# Nanobody substitutions against a PH domain-containing protein

The target is a PH domain-containing protein from unclassified Acidobacteriota, possibly a single domain of it.

Target sequence: MIQNDLELKCTQERIAWLESLVAQFRVSVPPENFPAMAEGYLAEIEKMHDEVMEYLKNPANQPLPAEAA

Starting nanobody, numbered sequentially along the chain: QVQLVESGGGLVQAGGSLRLSCAASERLLHFYAMGWFRQAPGKEREFVAAISLPRPRTDYADSVKGRFTISRDNNKNTISLQMNSLKPEDTAVYYCAAQVLSGRLDSESEYDHWGQGTQVTVSS

The predicted pose of the binder on its target:
Amino acid sequence: MIQNDLELKCTQERIAWLESLVAQFRVSVPPENFPAMAEGYLAEIEKMHDEVMEYLKNPANQPLPAEAA
Amino acid sequence: QVQLVESGGGLVQAGGSLRLSCAASERLLHFYAMGWFRQAPGKEREFVAAISLPRPRTDYADSVKGRFTISRDNNKNTISLQMNSLKPEDTAVYYCAAQVLSGRLDSESEYDHWGQGTQVTVSS
Repeated sequence: MIQNDLELKCTQERIAWLESLVAQFRVSVPPENFPAMAEGYLAEIEKMHDEVMEYLKNPANQPLPAEAA
Repeated sequence: QVQLVESGGGLVQAGGSLRLSCAASERLLHFYAMGWFRQAPGKEREFVAAISLPRPRTDYADSVKGRFTISRDNNKNTISLQMNSLKPEDTAVYYCAAQVLSGRLDSESEYDHWGQGTQVTVSS
């Protein structure tokens, strides 16, 4: 679970890296082999996206008495 | 393409300390985890320690808990293993390894990239 903005940034960077690998597989791997080869990578990306979304839904720690960002 | 290079091995007397380092040719954040395995002559390679990213979790073999500490430096693309209170039983070739997709930290089969190894010899 992502707990701070540094972990968020690191997770987003790893997502982008894994997506770039899958993009390479899309052009280098025969279509019949691609689903099995990419399956683990896509599952990892999806899990990390879910963690990013969960983190982004919540404001920083707690609402301030005034308008919080 | 991914290169892992270990350093810091050598000869040390029992009770002494060594610090191993492993430099990666890519950003550490590309990997889910990195770790250390070791192989003594005539034995199978065994898990020593690992650290996951980006939220660091560490795992250690029971035989090294309390004596060894794994750490990472994302800016230098290195992980390190501080080995204290060394025993003759710690004598082995130590390998750095990296795990791209999430999995068990202590399972050799989960690691995709391996270094060449560095010799650690502990004399009594």

All structures and effects on binding described here are computed, and none has been tested by experiment.

## Step 1: L29Y and H30Y

The L29Y/H30Y form of the binder is predicted to grip the target more tightly than the starting design. Both positions lie in CDR1. Y29 keeps the leucine's contacts with target C10 and E13 and adds a hydrogen bond to E13. Y30 rests against target W17, as the histidine did, but also reaches E13 and forms a backbone hydrogen bond to R14. Binder F31 and V100 now meet W17 too.

Tyrosine combines a broad ring with a hydroxyl group, which plausibly suits this partly polar helical surface. The pair becomes the baseline, the best design so far, on which further substitutions are made.

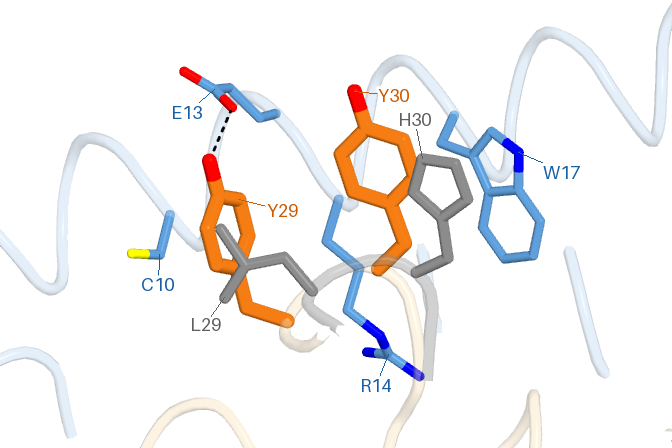
L29Y and H30Y beside target C10, E13, R14 and W17, with old side chains in gray, new ones in orange and target residues in blue. Throughout, dashed lines are the polar contacts of just the one model drawn; only those that persist from model to model count as bonds in the text.

## Step 2: Y30H and S102N

Here Y30H and S102N are examined, and predicted binding is greatly diminished. Restoring histidine at position 30 gives up the contact with target E13. In CDR3, S102 makes two hydrogen bonds to target E44, one through the backbone, whereas N102 only grazes R14, E44 and K47. Binder F31 and V100 also lose target W17, and binder L101 loses L18. With two loops disturbed, neither substitution can be blamed alone. The baseline stays.

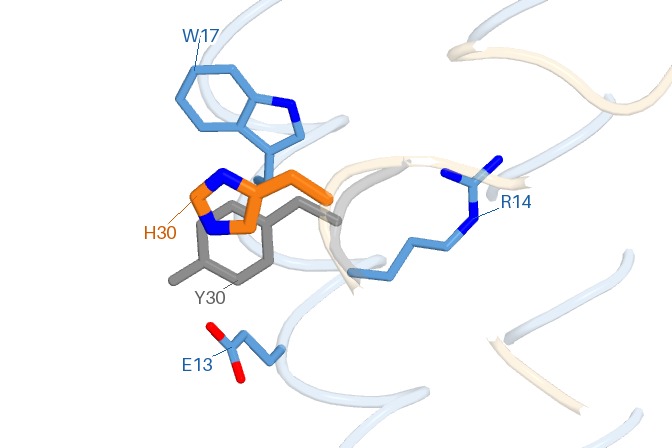
Y30H with target E13, R14 and W17.

## Step 3: F31Y and R55P

Against the baseline, F31Y with R55P likely loses on binding by a wide margin. Y31 lies against target W17 just as the phenylalanine does. In CDR2, R55 only brushes target M1, Q3 and E7, and P55 brushes the first two. Binder P54 gains a contact with target E7, while binder L101 loses L18. These modest shifts do not explain so large a loss, although a second consecutive proline may constrain the loop. Neither substitution is kept.

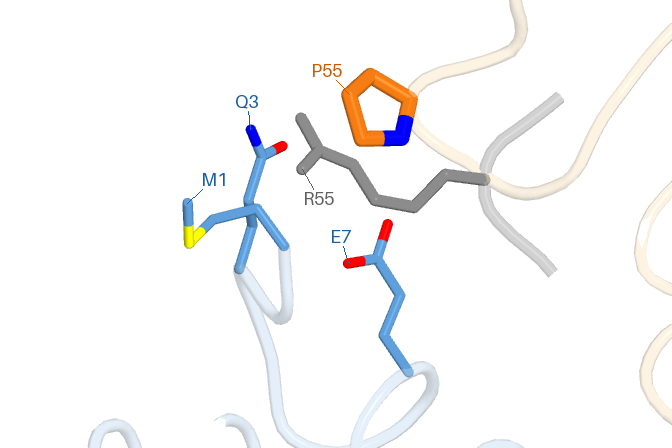
R55P with target M1, Q3 and E7.

## Step 4: E26D and Y32R

The CDR1 substitutions E26D and Y32R give a large predicted regression from the baseline. The shorter D26 loses the glutamate's faint contact with target W17. R32, like the tyrosine before it, only skirts target R14 and E44. The contacts offer no clear cause, and the pair is discarded.

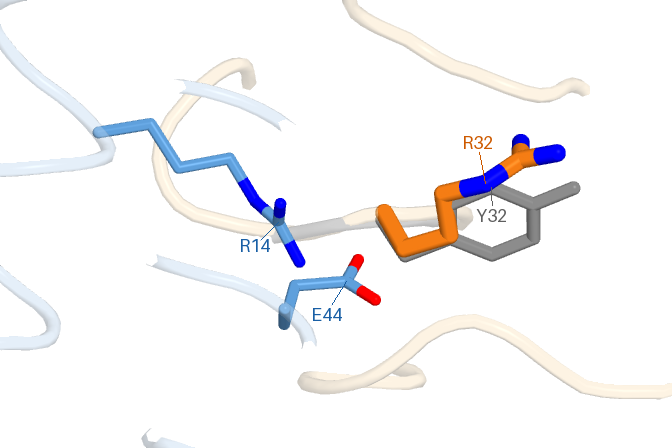
Y32R with target R14 and E44.

## Step 5: P54L and V100I

With P54L and V100I, predicted affinity for the target improves. P54 in CDR2 scarcely reaches target C10 and T11, whereas leucine settles against C10 and R14. In CDR3, I100 retains the valine's backbone hydrogen bond to target R14 and its contacts with W17 and Y41.

Both substitutions add nonpolar bulk and may fill the interface more completely. The new contacts arise at position 54, but the two effects cannot be separated. Both enter the baseline.

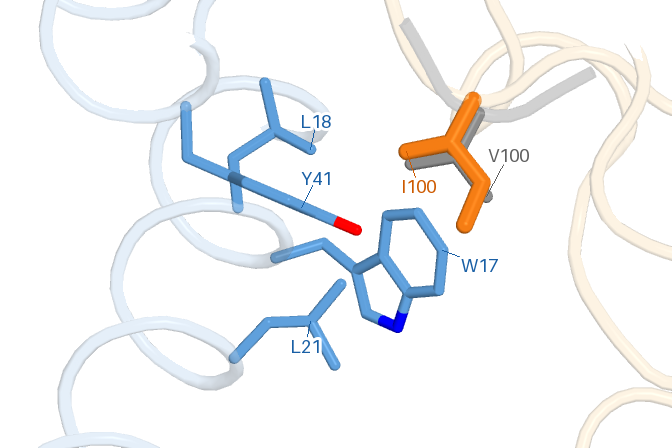
V100I with target W17, L18, L21 and Y41.

## Step 6: L28I and Q99A

Introduced into the binder, L28I and Q99A leave the computed affinity about the same. Neither position 28 in CDR1 nor position 99 in CDR3 makes lasting contact with the target, before or after substitution, which is consistent with this tolerance. The baseline is unchanged.

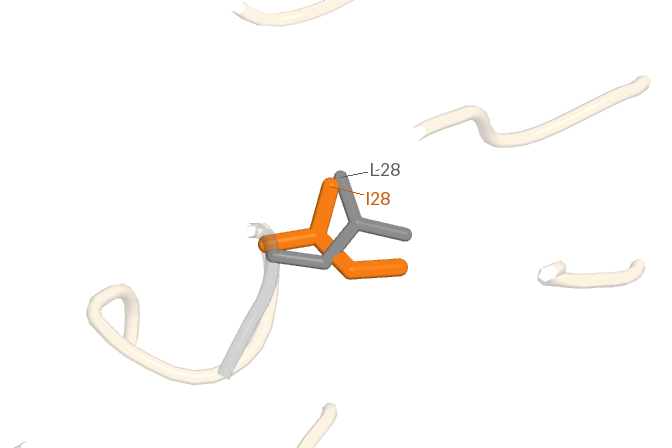
L28I, with no target residue near enough to be drawn.

## Step 7: L53I and R104S

The L53I/R104S form is expected to hold the target more tightly than the baseline. Position 53 in CDR2 and position 104 in CDR3 have no persistent target contact with either the old or the new side chains, so direct contacts do not explain the gain. An indirect effect is possible, since both lie close in sequence to binder residues that do meet the target. Both substitutions are carried forward.

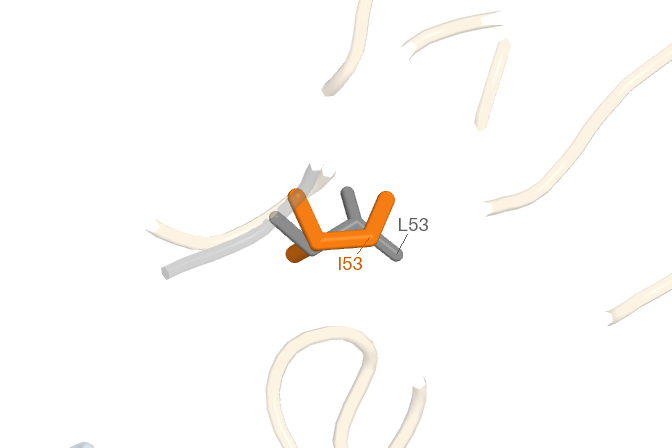
L53I, with no target residue within drawing range.

## Step 8: Y32T and S102D

When Y32T and S102D are examined together, modelled binding falls sharply. Position 32 only grazes target R14 with either side chain. D102, however, loses both of the serine's hydrogen bonds to target E44 and finds no stable replacement, perhaps because the two carboxylates repel. Elsewhere, binder L54 loses target C10, binder L101 loses L18, and binder R55 loses the salt bridge to E51 that it makes in the current baseline. The pair is dropped.

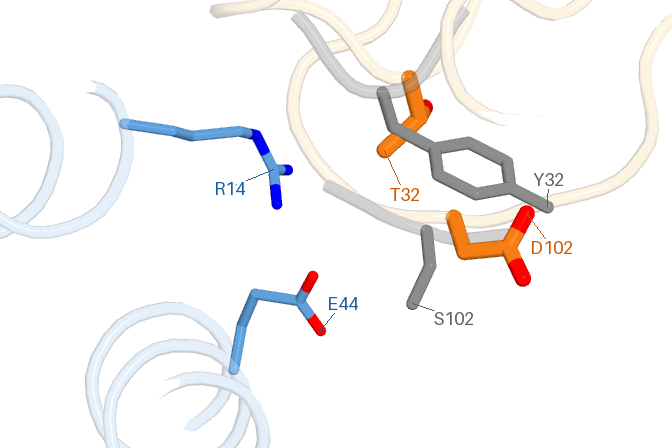
S102D and Y32T with target R14 and E44.

## Step 9: Y29F and Y30H

Compared with the baseline, Y29F with Y30H likely binds far less well. The model cannot place this variant on the target with confidence, so its contacts are unknown. Phenylalanine lacks the hydroxyl with which Y29 can hydrogen-bond to target E13, and histidine at position 30 fell short of E13 in earlier designs. Weakening both links may unsettle CDR1. The tyrosines stay.

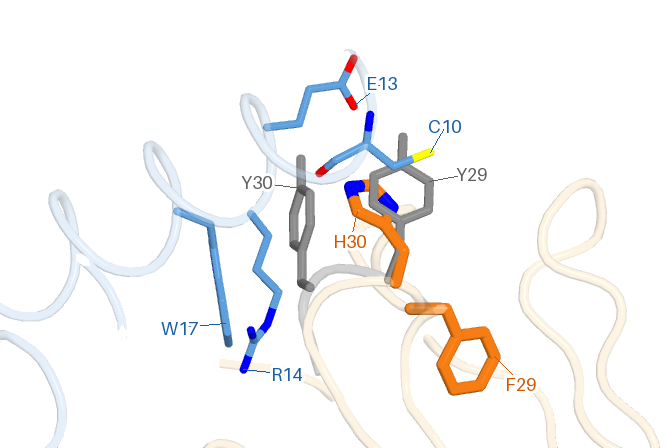
Y30H and Y29F, laid onto the earlier design's pose, with target C10, E13, R14 and W17.

## Step 10: Y30R and I100V

Y30R and I100V together mark a steep predicted decline from the baseline. R30 keeps the backbone hydrogen bond to target R14 and the contact with W17, but loses E13 despite its complementary charge. V100 keeps its own backbone bond to R14 but no longer reaches W17, and binder F31 loses W17 as well. The cluster around the target tryptophan thus thins out, which may account for the result. Neither substitution is retained.

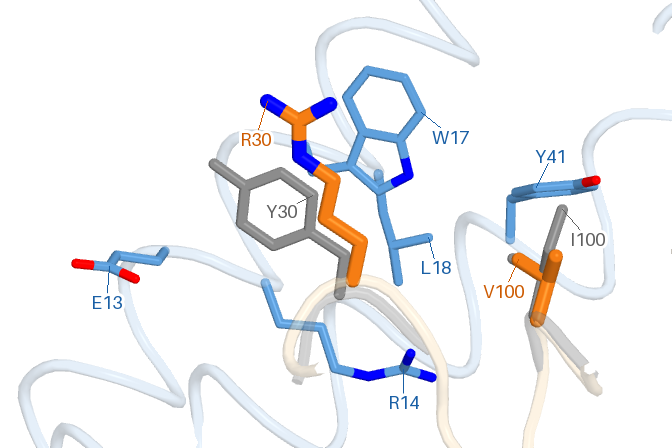
I100V and Y30R with target E13, R14, W17, L18 and Y41.

## Step 11: Y29R and R55S

With Y29R and R55S, computed affinity worsens greatly. R29 touches target C10 but gives up both the packing and the hydrogen bond with E13. Again, a positive charge near this glutamate yields no salt bridge.

In the baseline, binder R55 lies against target M1, hydrogen-bonds to its backbone and pairs with E51. Serine, short and uncharged, does none of this, and binder L54 also loses target C10. The baseline stands.

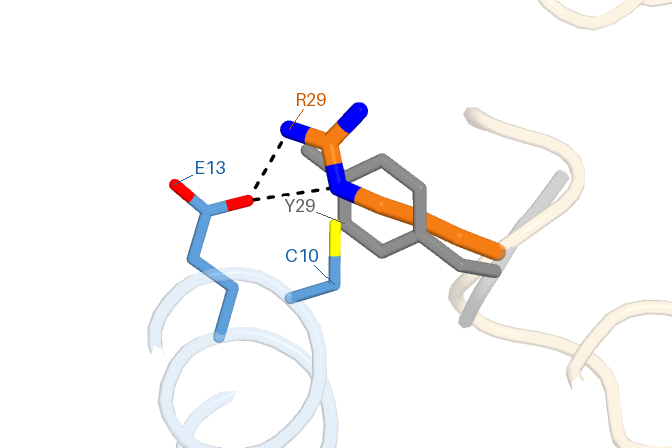
Y29R with target C10 and E13.

## Step 12: Y30R and L54I

Introducing Y30R and L54I severely compromises the predicted affinity. I54 touches more of the target than the baseline leucine, adding E7 and R14 to C10, and binder R55 gains E7 too. Yet R30 again loses target E13, and binder F31 again loses W17. The recurrence of these losses from step 10 points toward the arginine, although it is never tested alone. Broader contact in CDR2 does not rescue the design, and both substitutions are set aside.

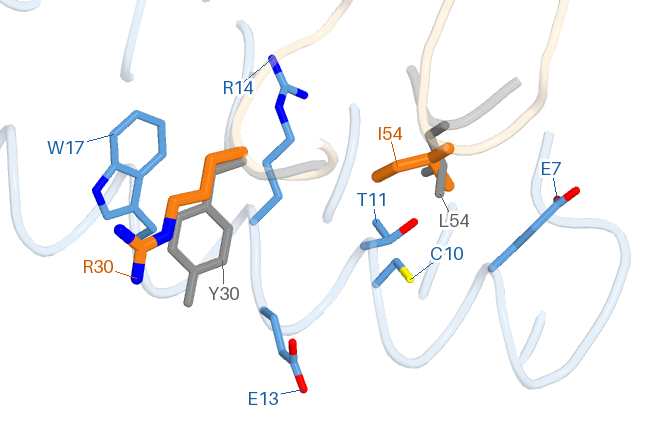
L54I and Y30R with target E7, C10, T11, E13, R14 and W17.

## Step 13: F31V and L101E

The F31V/L101E form is predicted to grip the target far less tightly, and no reliable bound arrangement emerges. In the baseline, binder F31 leans on target W17, while binder L101 nestles among L18, G40, Y41 and E44. Valine removes the aromatic ring, and glutamate would bring a negative charge into a largely nonpolar site beside target E44. Either could be damaging, and neither is kept.

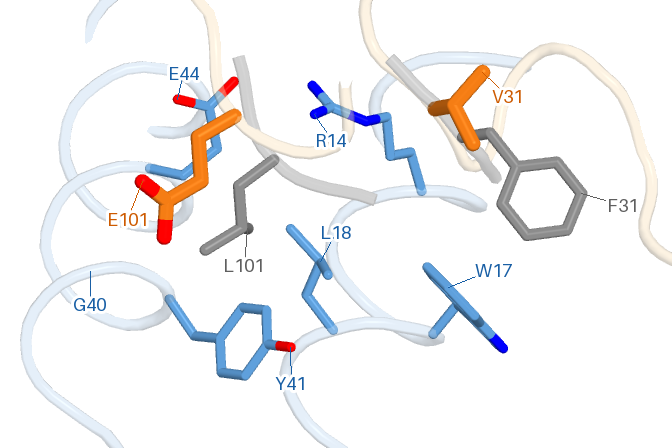
L101E and F31V with target R14, W17, L18, G40, Y41 and E44.

## Step 14: L54R and S102D

Here the substitutions are L54R and S102D, and expected binding is much reduced. R54 trades the leucine's contact with target C10 for contacts with R14 and M48 and a salt bridge to E51, but sits close to the positive charge of R14. Similarly, D102 pairs with target K47 but lies near the negative E44, with the serine's hydrogen bonds gone. Binder L101 also loses target L18.

Each new salt bridge comes with a like-charged neighbor, which may cancel its benefit. The baseline remains.

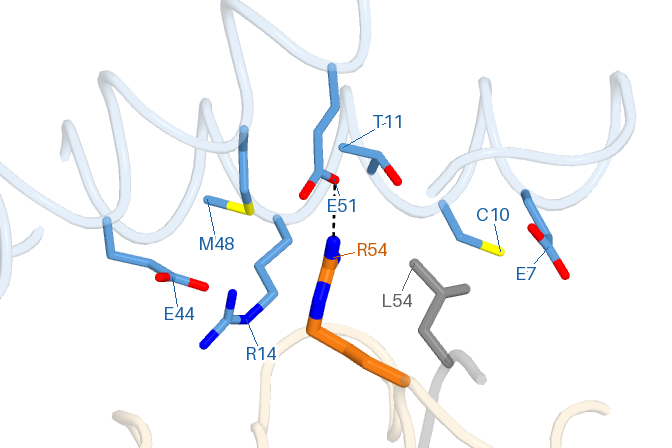
L54R with target E7, C10, T11, R14, E44, M48 and E51.

## Step 15: Y29A and Y30H

Set against the baseline, Y29A with Y30H likely loses heavily on binding. A29 still touches target C10 and E13 but lacks the hydrogen bond to E13. H30 retains only target W17, losing E13 and the backbone bond to R14. Binder R27 picks up a contact with E13, while binder F31 loses W17. As in step 9, replacing both tyrosines appears to weaken the hold of CDR1, and the pair is not adopted.

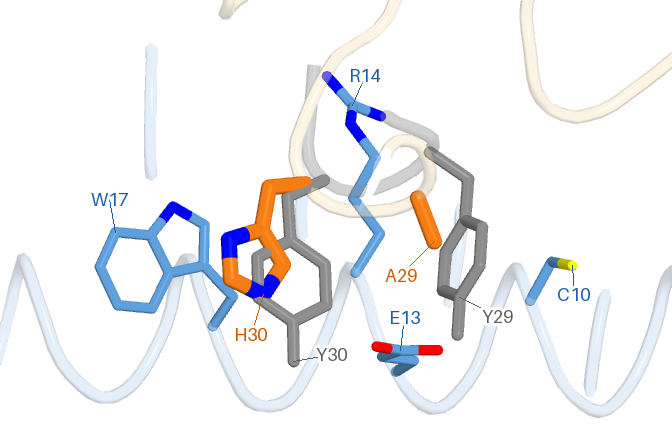
Y29A and Y30H with target C10, E13, R14 and W17.

## Step 16: Y30F and L101A

Y30F with L101A gives a predicted regression, though a milder one than in step 15. F30 reproduces the tyrosine's contacts with target E13, R14 and W17, suggesting that the ring matters more here than the hydroxyl. A101 keeps only target E44, losing L18, G40 and Y41. That lost packing is the likelier cause, although the substitutions are not tested separately. The baseline is retained.

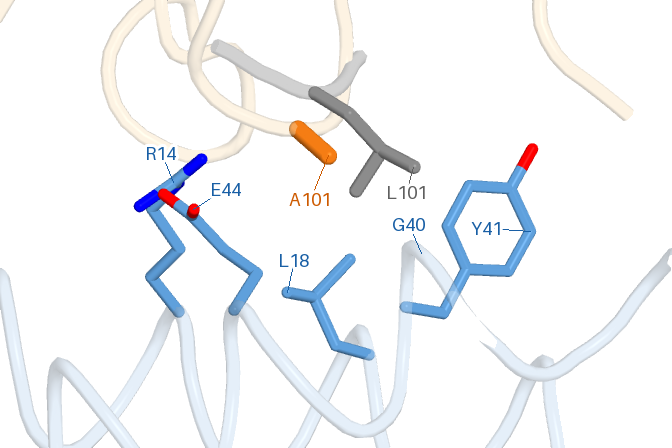
L101A with target R14, L18, G40, Y41 and E44.

## The resulting design

The best design is the baseline established in step 7, carrying L29Y, H30Y, L53I, P54L, V100I and R104S. It is predicted to bind far better than the starting nanobody, and its interface is modelled with confidence.

Final sequence: QVQLVESGGGLVQAGGSLRLSCAASERLYYFYAMGWFRQAPGKEREFVAAISILRPRTDYADSVKGRFTISRDNNKNTISLQMNSLKPEDTAVYYCAAQILSGSLDSESEYDHWGQGTQVTVSS

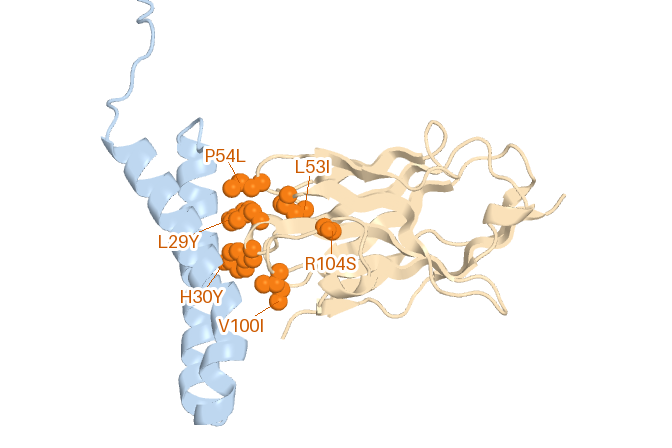
The final complex, with the target in pale blue, the binder in pale orange and the side chains that differ from the start as orange spheres.

## What this target wants from a binder

Because the substitutions come in pairs, preferences at single positions are inferences. In CDR1, the predictions favor aromatic rings along the target helix bearing C10, E13, R14 and W17. Binder position 29 suits tyrosine, which hydrogen-bonds to E13. Position 30 suits a six-membered ring spanning E13 and W17, and F31 adds further cover for W17.

In CDR2, they favor leucine at binder position 54 against target C10, and arginine at 55 to reach M1 and E51. In CDR3, they favor isoleucine at 100 against target W17, with a backbone bond to R14, and leucine at 101 among L18, G40, Y41 and E44. A small, neutral serine at 102 supplies hydrogen bonds to E44. Binder I53 and S104 accompany a predicted gain without stable target contacts.

The predictions argue against histidine or arginine at binder position 30, removing the tyrosine at 29, shortening or charging L101, and asparagine or aspartate at 102. No variant that introduces a new charge improves on the baseline, even when salt bridges form. The favored binder relies on aromatic and aliphatic packing, secured by a few well-placed polar contacts.